# Mutating a minibinder against a DUF4105 protein

The target is a bacterial DUF4105 domain-containing protein. Its binding site consists largely of loops with exposed hydrophobic side chains, bordered by helices carrying aromatic and acidic residues.

Target sequence: MYNDEALLVTYPDYPVNTDTFYGYTEMVGHAGVLLIKQSGLTKYYEFGRYDPAMNGVVRNKRIPNAVIGSNGKATPSSLKAILRKLSTQSGKNTRIRAAYFINMDFDKMLAYAITEQPQYSILSFNCGHYAQAVILKGNPNVDRPLIINPTPNNIVDEYIEEGNAEVLFSPTTGDITIGKGDESDAKE

Starting binder, 65 residues in two helices: MTIRERQEAVEIAILRRLKKMQKRYKKLLKKFNDPEPKKIIKEEFQEGFEEFVEEIRKKFYDDFF

Computed backbone of the complex, before any changes:
Amino acid sequence: MYNDEALLVTYPDYPVNTDTFYGYTEMVGHAGVLLIKQSGLTKYYEFGRYDPAMNGVVRNKRIPNAVIGSNGKATPSSLKAILRKLSTQSGKNTRIRAAYFINMDFDKMLAYAITEQPQYSILSFNCGHYAQAVILKGNPNVDRPLIINPTPNNIVDEYIEEGNAEVLFSPTTGDITIGKGDESDAKE
Amino acid sequence: MTIRERQEAVEIAILRRLKKMQKRYKKLLKKFNDPEPKKIIKEEFQEGFEEFVEEIRKKFYDDFF
């Protein structure tokens, strides 16, 4: 039953340094995938070139579980706590922009997220492609935009343009915004 | 300059072209209001683009044997 959620997370202001060769994860931006089970169990995974081997490594982060509200979705306050941790732990204290996916299968996403991944590729399998691949395992009916610009920020932008709700988090103000405009969680 | 550093330089150059192609593609789609021409353009562009990306990937990432 597809009752779970996911966020395809990007850090739009993530510092990028194209003049250095000792780390590829900073050349195109940064992204990860947040998985939220209907029970509240929450996991985060990201994929990057964190060492000279250049193969790519999946990493997780220790984050709090979501609290599931009466509408069956993570409450904005619990999601804010999670995104604050991610901004610090993965986003170098920069803001978060995410595409929000409902009707997901947490167990299928988790099973794929922790498997061995293809070789890291800036053009065809970067951290944004990994996060997308996890999302697509969670629901085969997700509408897939054409991704020409492979940067993680563009991947998230394309999925938001497909109609998935936008989630924004500011580490400076602590504010979270969910939905197209602000209507999806106004009743919370 | 290492093989890795040369591959990175090529990938960055290709990335810059892909960013420009993305903008042109979006601009082209905006010229059509009807869903049928948009669908045709997307399907034709997607098939050709996927082949192009796969060819680039094979040329730059299949060097490990």

Binder helix 1 initially sets E11 and I14 against target L123, and L15 and L18 against target P150. Further along, Q22 forms hydrogen bonds and K26 makes salt bridges with target E158 and E161. Binder Y25 joins F45, Q46 and F49 of helix 2 around target L146 and I148.

Every structure and outcome here is computed, not measured in an assay. Each design is compared with its parent, the best design so far. Residues belong to the binder unless marked as the target's.

## Design 1

What do R4→Q, E5→P and L18→P do in helix 1?

Result: They are predicted to be strongly deleterious. In the parent, R4 lies against target M54, L18 against target I148 and P150, and E5 has no lasting contact. The variant cannot be placed reliably on the target. Proline lacks the amide hydrogen needed for helical hydrogen bonding, so the prolines probably disrupt helix 1. The parent is kept.

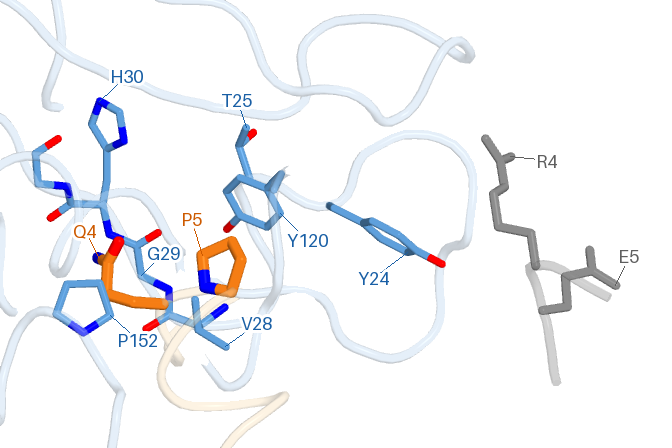
R4→Q and E5→P overlaid on the parent's pose near target Y24, V28 and Y120, with old side chains gray, new ones orange and target residues blue. Each close-up shows one of several predicted models, with close polar atoms joined by dashes; the text goes by what most predictions agree on, which may be fewer bonds.

## Design 2

How does M21→L, in helix 1, fare?

Result: This mutation is predicted to be neutral. Methionine only grazes target I148, whereas leucine settles against it. E8 also gains contact with target M54, but Q22 loses its hydrogen bond to the target I148 backbone. These changes may offset one another, and the parent stays.

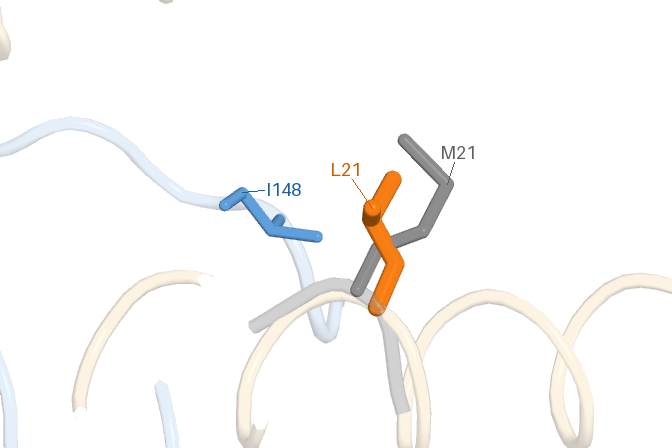
M21→L beside target I148.

## Design 3

What follows from I56→A in helix 2?

Result: It is expected to enhance affinity greatly. Neither side chain holds a contact with the target, so the effect appears indirect. Elsewhere, E11 gains a hydrogen bond to the target I122 backbone and K42 meets target L146, while E8 leaves target F21. A smaller side chain may let the helices settle differently against the site. This design becomes the parent.

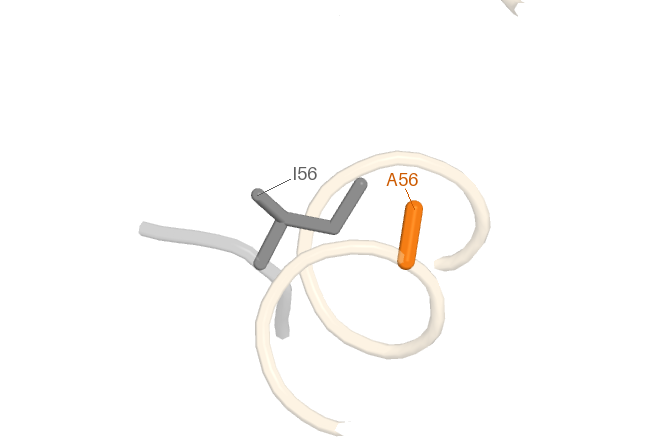
I56→A, with the old binder overlaid on the new pose and no target residue near enough to draw.

## Design 4

What happens with N33→P in the connecting loop and Q46→E in helix 2?

Result: The pair is predicted to be beneficial. Position 33 stays off the target, and E46 rests against target L146 as glutamine did. E11 loses hydrogen bonds to target S121 and the target I122 backbone, and Q22 loses its bond to the target I148 backbone, so the contacts do not explain the gain. Proline might stiffen the loop, but neither mutation is tested alone. Both carry forward.

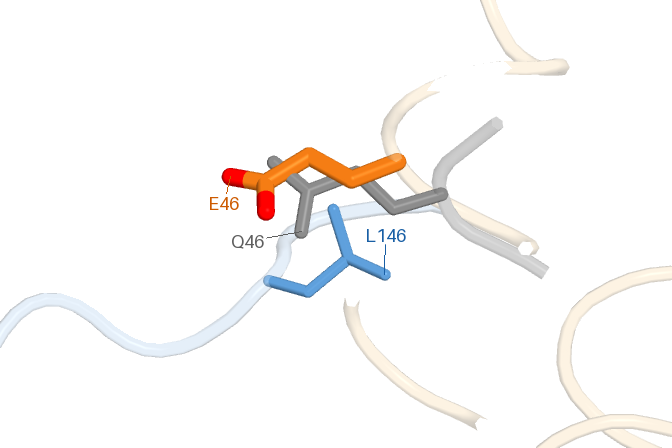
Q46→E next to target L146.

## Design 5

How does helix 1 respond to L18→F and K26→F?

Result: Together they are predicted to be severely damaging. The parent fits L18 against target I148 and P150 and pairs K26 with target E158 and E161; the variant has no dependable binding pose. Phenylalanine may be too bulky at 18 and cannot form salt bridges at 26. Either could be responsible, and neither is kept.

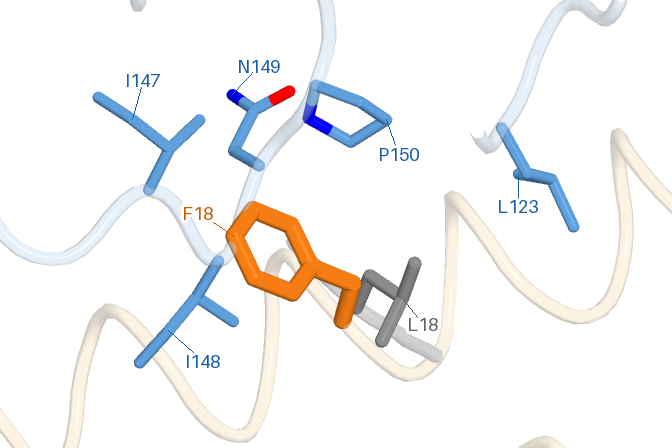
L18→F overlaid on the parent's pose, among target L123, I148 and P150.

## Design 6

What is the effect of R16→S, K19→Y and Q22→R, all in helix 1?

Result: They are expected to reduce affinity sharply. In the parent, R16 leans on target Y24, and K19 brushes target M27, N149 and T151. Q22 hydrogen-bonds to target N154, E158 and the N149 backbone. The variant's placement is too uncertain to assign contacts. A long arginine may not fit where the amide sat, although the other mutations could contribute. The parent stands.

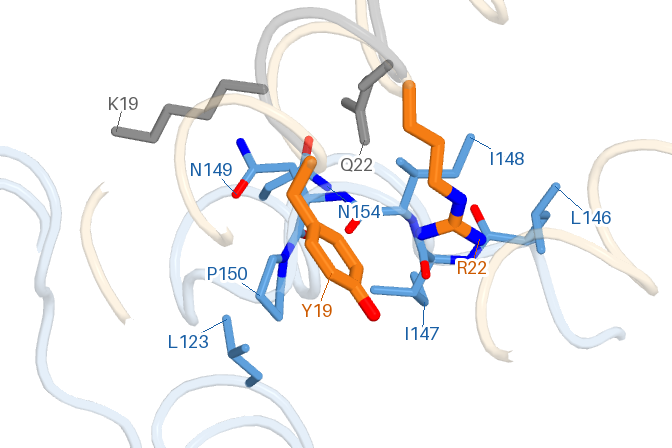
Q22→R and K19→Y overlaid on the parent's pose, near target I148, N149 and N154.

## Design 7

What comes of combining I12→F, M21→L and Q22→N in helix 1?

Result: The combination is predicted to be advantageous. Where I12 touched target Y24, the larger F12 lies against target E26 and I122. L21 keeps methionine's contact with target I148. The shorter N22 remains against target I148 and N149 but lacks glutamine's hydrogen bonds. E8 also loses contact with target I122, and L18 with target I148.

Since M21→L was neutral in an earlier parent, the broad ring at 12 is a plausible source of the gain, though it is not isolated. All three mutations enter the new parent.

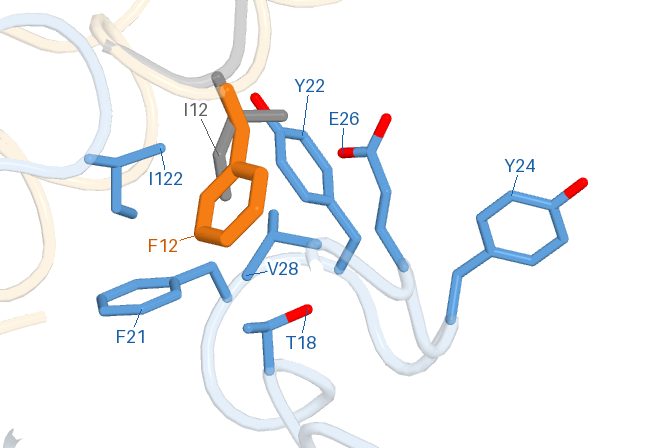
I12→F with target Y24, E26 and I122 among its surroundings.

## Design 8

How do K19→I and K20→E in helix 1 fare with Y61→R in helix 2?

Result: This set is predicted to be strongly deleterious. Position 19 trades glancing contacts with target M27, N149 and T151 for contact with target E26, while positions 20 and 61 stay off the interface. F45 gains target L146, but F12 loses target E26, and K42 loses both target L146 and its hydrogen bond to the target R144 backbone. Making helix 1 less positive may suit this acid-bordered site poorly. The parent is retained.

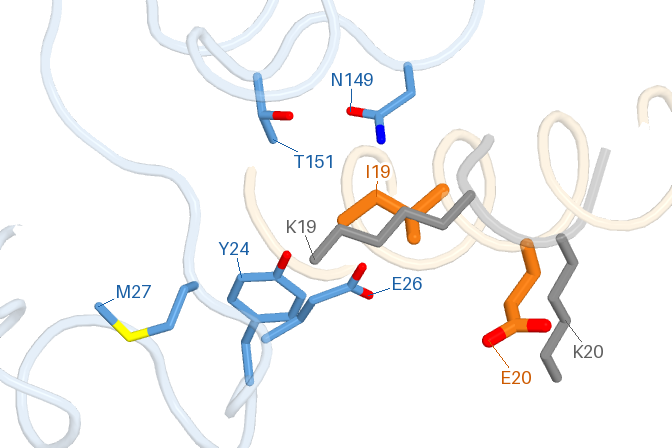
K19→I and K20→E, shown with target E26, M27, N149 and T151.

## Design 9

What do R6→K and I14→T, both in helix 1, change?

Result: They are expected to reduce affinity greatly. Position 6 has no stable target contact in either form, and T14 still meets target L123. The contacts alone therefore do not explain the drop. Threonine is smaller and more polar than isoleucine, so it may cover that leucine less well. Neither mutation is adopted.

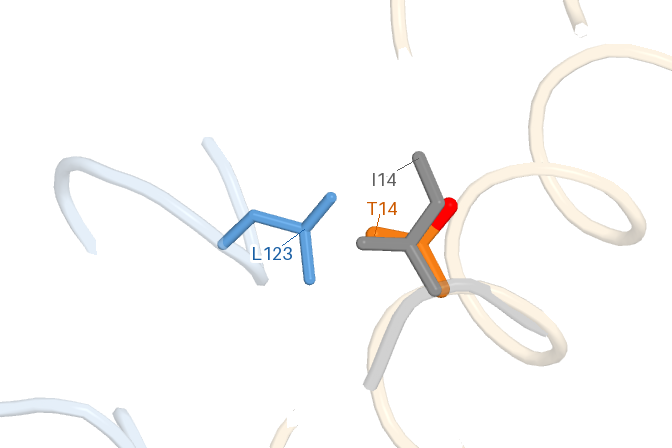
I14→T beside target L123.

## Design 10

What happens when R16→K in helix 1 accompanies I40→E in helix 2?

Result: The pair is predicted to be tolerated, with no clear gain. Neither position engages the target before or after, which may be why even a new charge at 40 matters little. L18 regains contact with target I148, but the parent is unchanged.

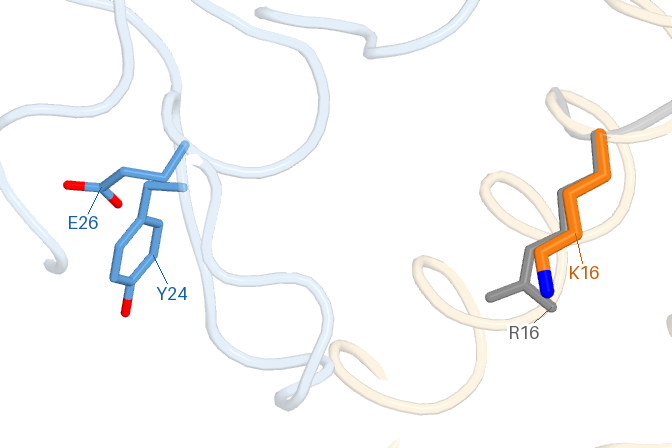
R16→K, shown with target Y24 and E26.

## Design 11

How do R4→K and A9→L in helix 1 combine with P37→I in helix 2?

Result: Their net effect is predicted to be neutral. Position 4 remains positive and shifts its hydrogen bond from the backbone of target M54 to that of target A53. L9 loses alanine's faint contact with target Y22, and position 37 stays clear of the target. L18 gains target I148 as F12 loses target E26. These exchanges seem to balance, and the parent stays.

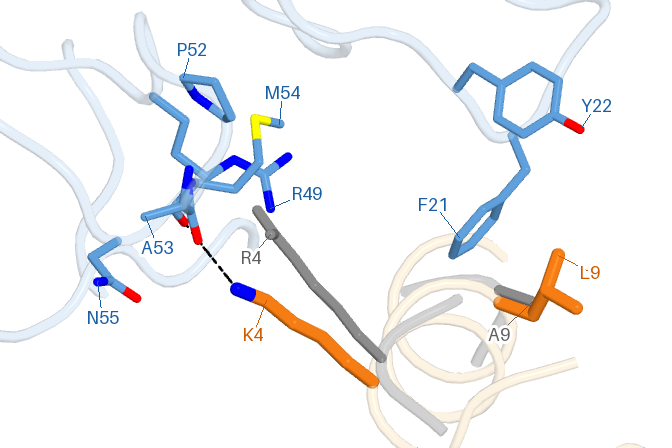
R4→K and A9→L near target Y22, A53 and M54.

## Design 12

What does R16→K in helix 1 do alongside F52→Y in helix 2?

Result: This pairing is predicted to be neutral. Both mutations are conservative, and neither position has a persistent target contact. Again L18 gains target I148 while F12 loses target E26, suggesting that the latter contact is dispensable. The parent is kept.

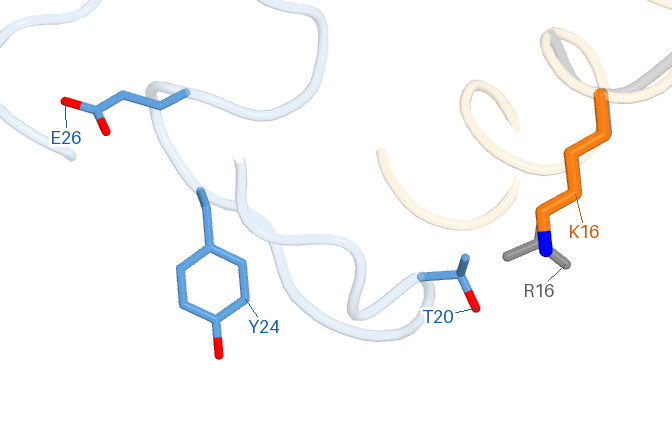
R16→K with target T20, Y24 and E26.

## Design 13

What results from I14→T in helix 1 with R57→L and K58→D in helix 2?

Result: The trio is predicted to be severely damaging. T14 remains against target L123, L57 loses arginine's light touch on that residue, and position 58 stays off the target. E11 gains target I122, and F12 loses target E26.

I14→T now appears in two large predicted losses, which points to a need for hydrophobic bulk beside target L123. It is never tested alone, however, and the charge changes on helix 2 may also matter. None of these mutations carries forward.

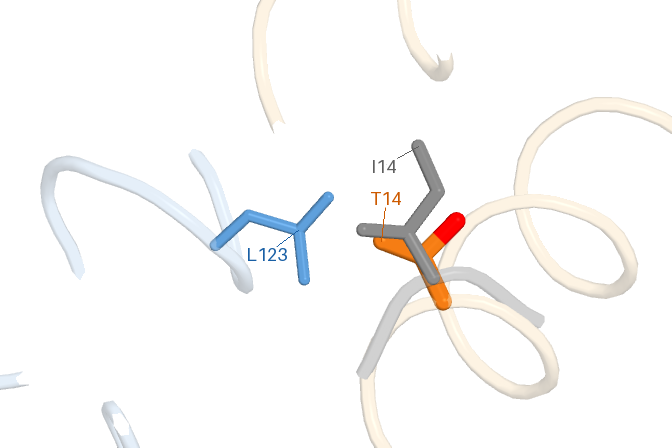
I14→T and the neighboring target L123.

## Design 14

How do the adjacent helix 1 mutations L21→V and N22→L fare?

Result: They are predicted to be strongly deleterious. Both parent residues contact target I148, and N22 also meets target N149; no trustworthy pose emerges for the variant. Valine is shorter and less favorable in a helix, while leucine puts a nonpolar group beside polar target atoms. Either could unsettle this patch. The parent remains.

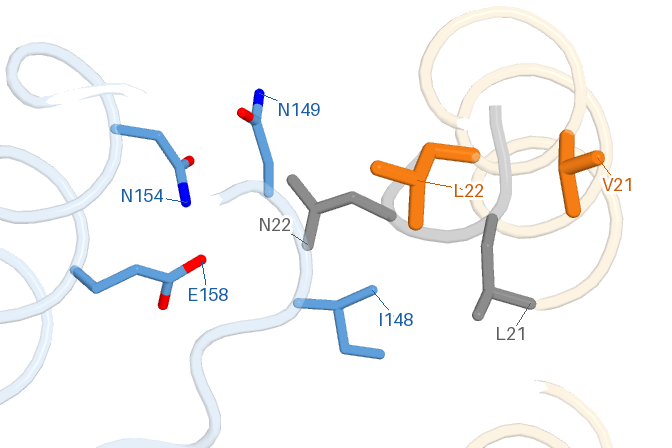
L21→V and N22→L overlaid on the parent's pose, near target I148, N149, N154 and E158.

## Design 15

What does F52→Y in helix 2 do by itself?

Result: It is predicted to be tolerated, leaving the design about level with its parent. Neither ring makes a lasting target contact, so the added hydroxyl apparently has little to gain or disturb. The mutation is not retained.

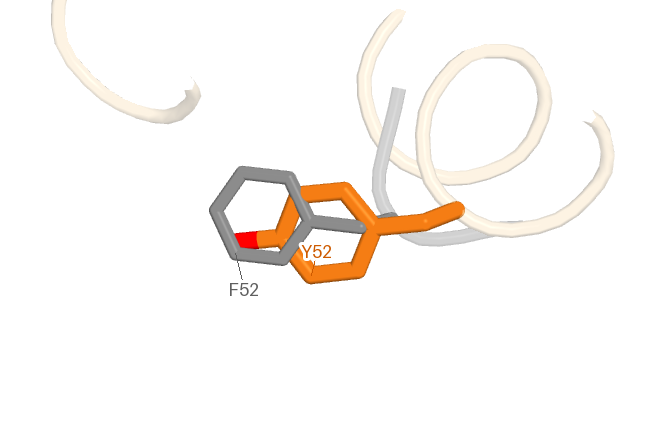
F52→Y, with no target residue close enough to show.

## Design 16

What is the effect of R6→W in helix 1 and F64→Y at the end of helix 2?

Result: The pair is expected to reduce affinity. Position 6 remains off the interface, but Y64 loses phenylalanine's contact with target Y22, and F12 separates from target E26 and I122. The new hydroxyl or the bulky tryptophan may shift this end of the binder. The parent is kept.

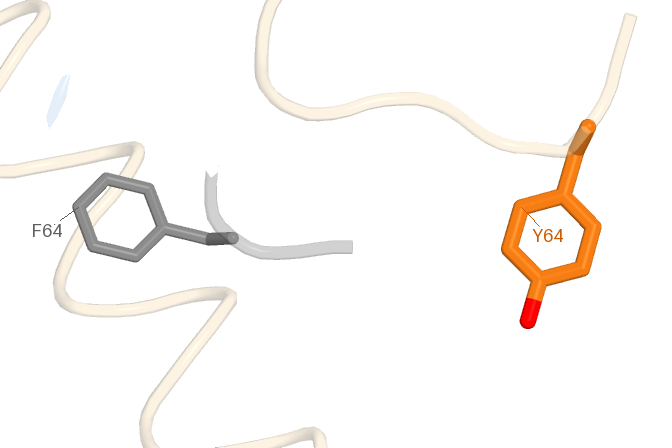
F64→Y, with the old binder overlaid on the new pose and no target residue within drawing range.

## What the target wants from a binder

Design 7 is the best overall, with a confidently modelled interface and a large predicted improvement over the start. It carries I12→F, M21→L, Q22→N, N33→P, Q46→E and I56→A.

Final sequence: MTIRERQEAVEFAILRRLKKLNKRYKKLLKKFPDPEPKKIIKEEFEEGFEEFVEEARKKFYDDFF

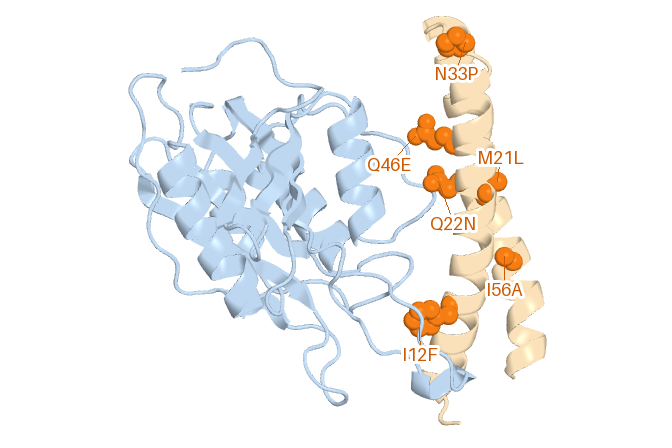
The whole final complex, with the target pale blue, the binder pale orange and side chains that differ from the start as orange spheres.

The predictions favor hydrophobic cover for the target's loops. F12 meets target I122, I14 covers target L123, and L15 and L18 lie against target P150. L21, Y25, F45 and F49 surround target I148, while F64 reaches target Y22. Charged side chains complete the interface: E8 pairs with target R49, K26 pairs with target E158 and E161, and R4 and K42 hydrogen-bond to the target backbone.

They also favor an amide at 22 and, away from the interface, alanine at 56, the only mutation predicted to help on its own. Lysine at 16, glutamate at 40 and tyrosine at 52 appear tolerated.

The changes to avoid are inferred from combined mutations. The predictions disfavor prolines within helix 1, threonine at 14, phenylalanines at 18 and 26, arginine or leucine at 22, and replacement of the lysines at 19 and 20.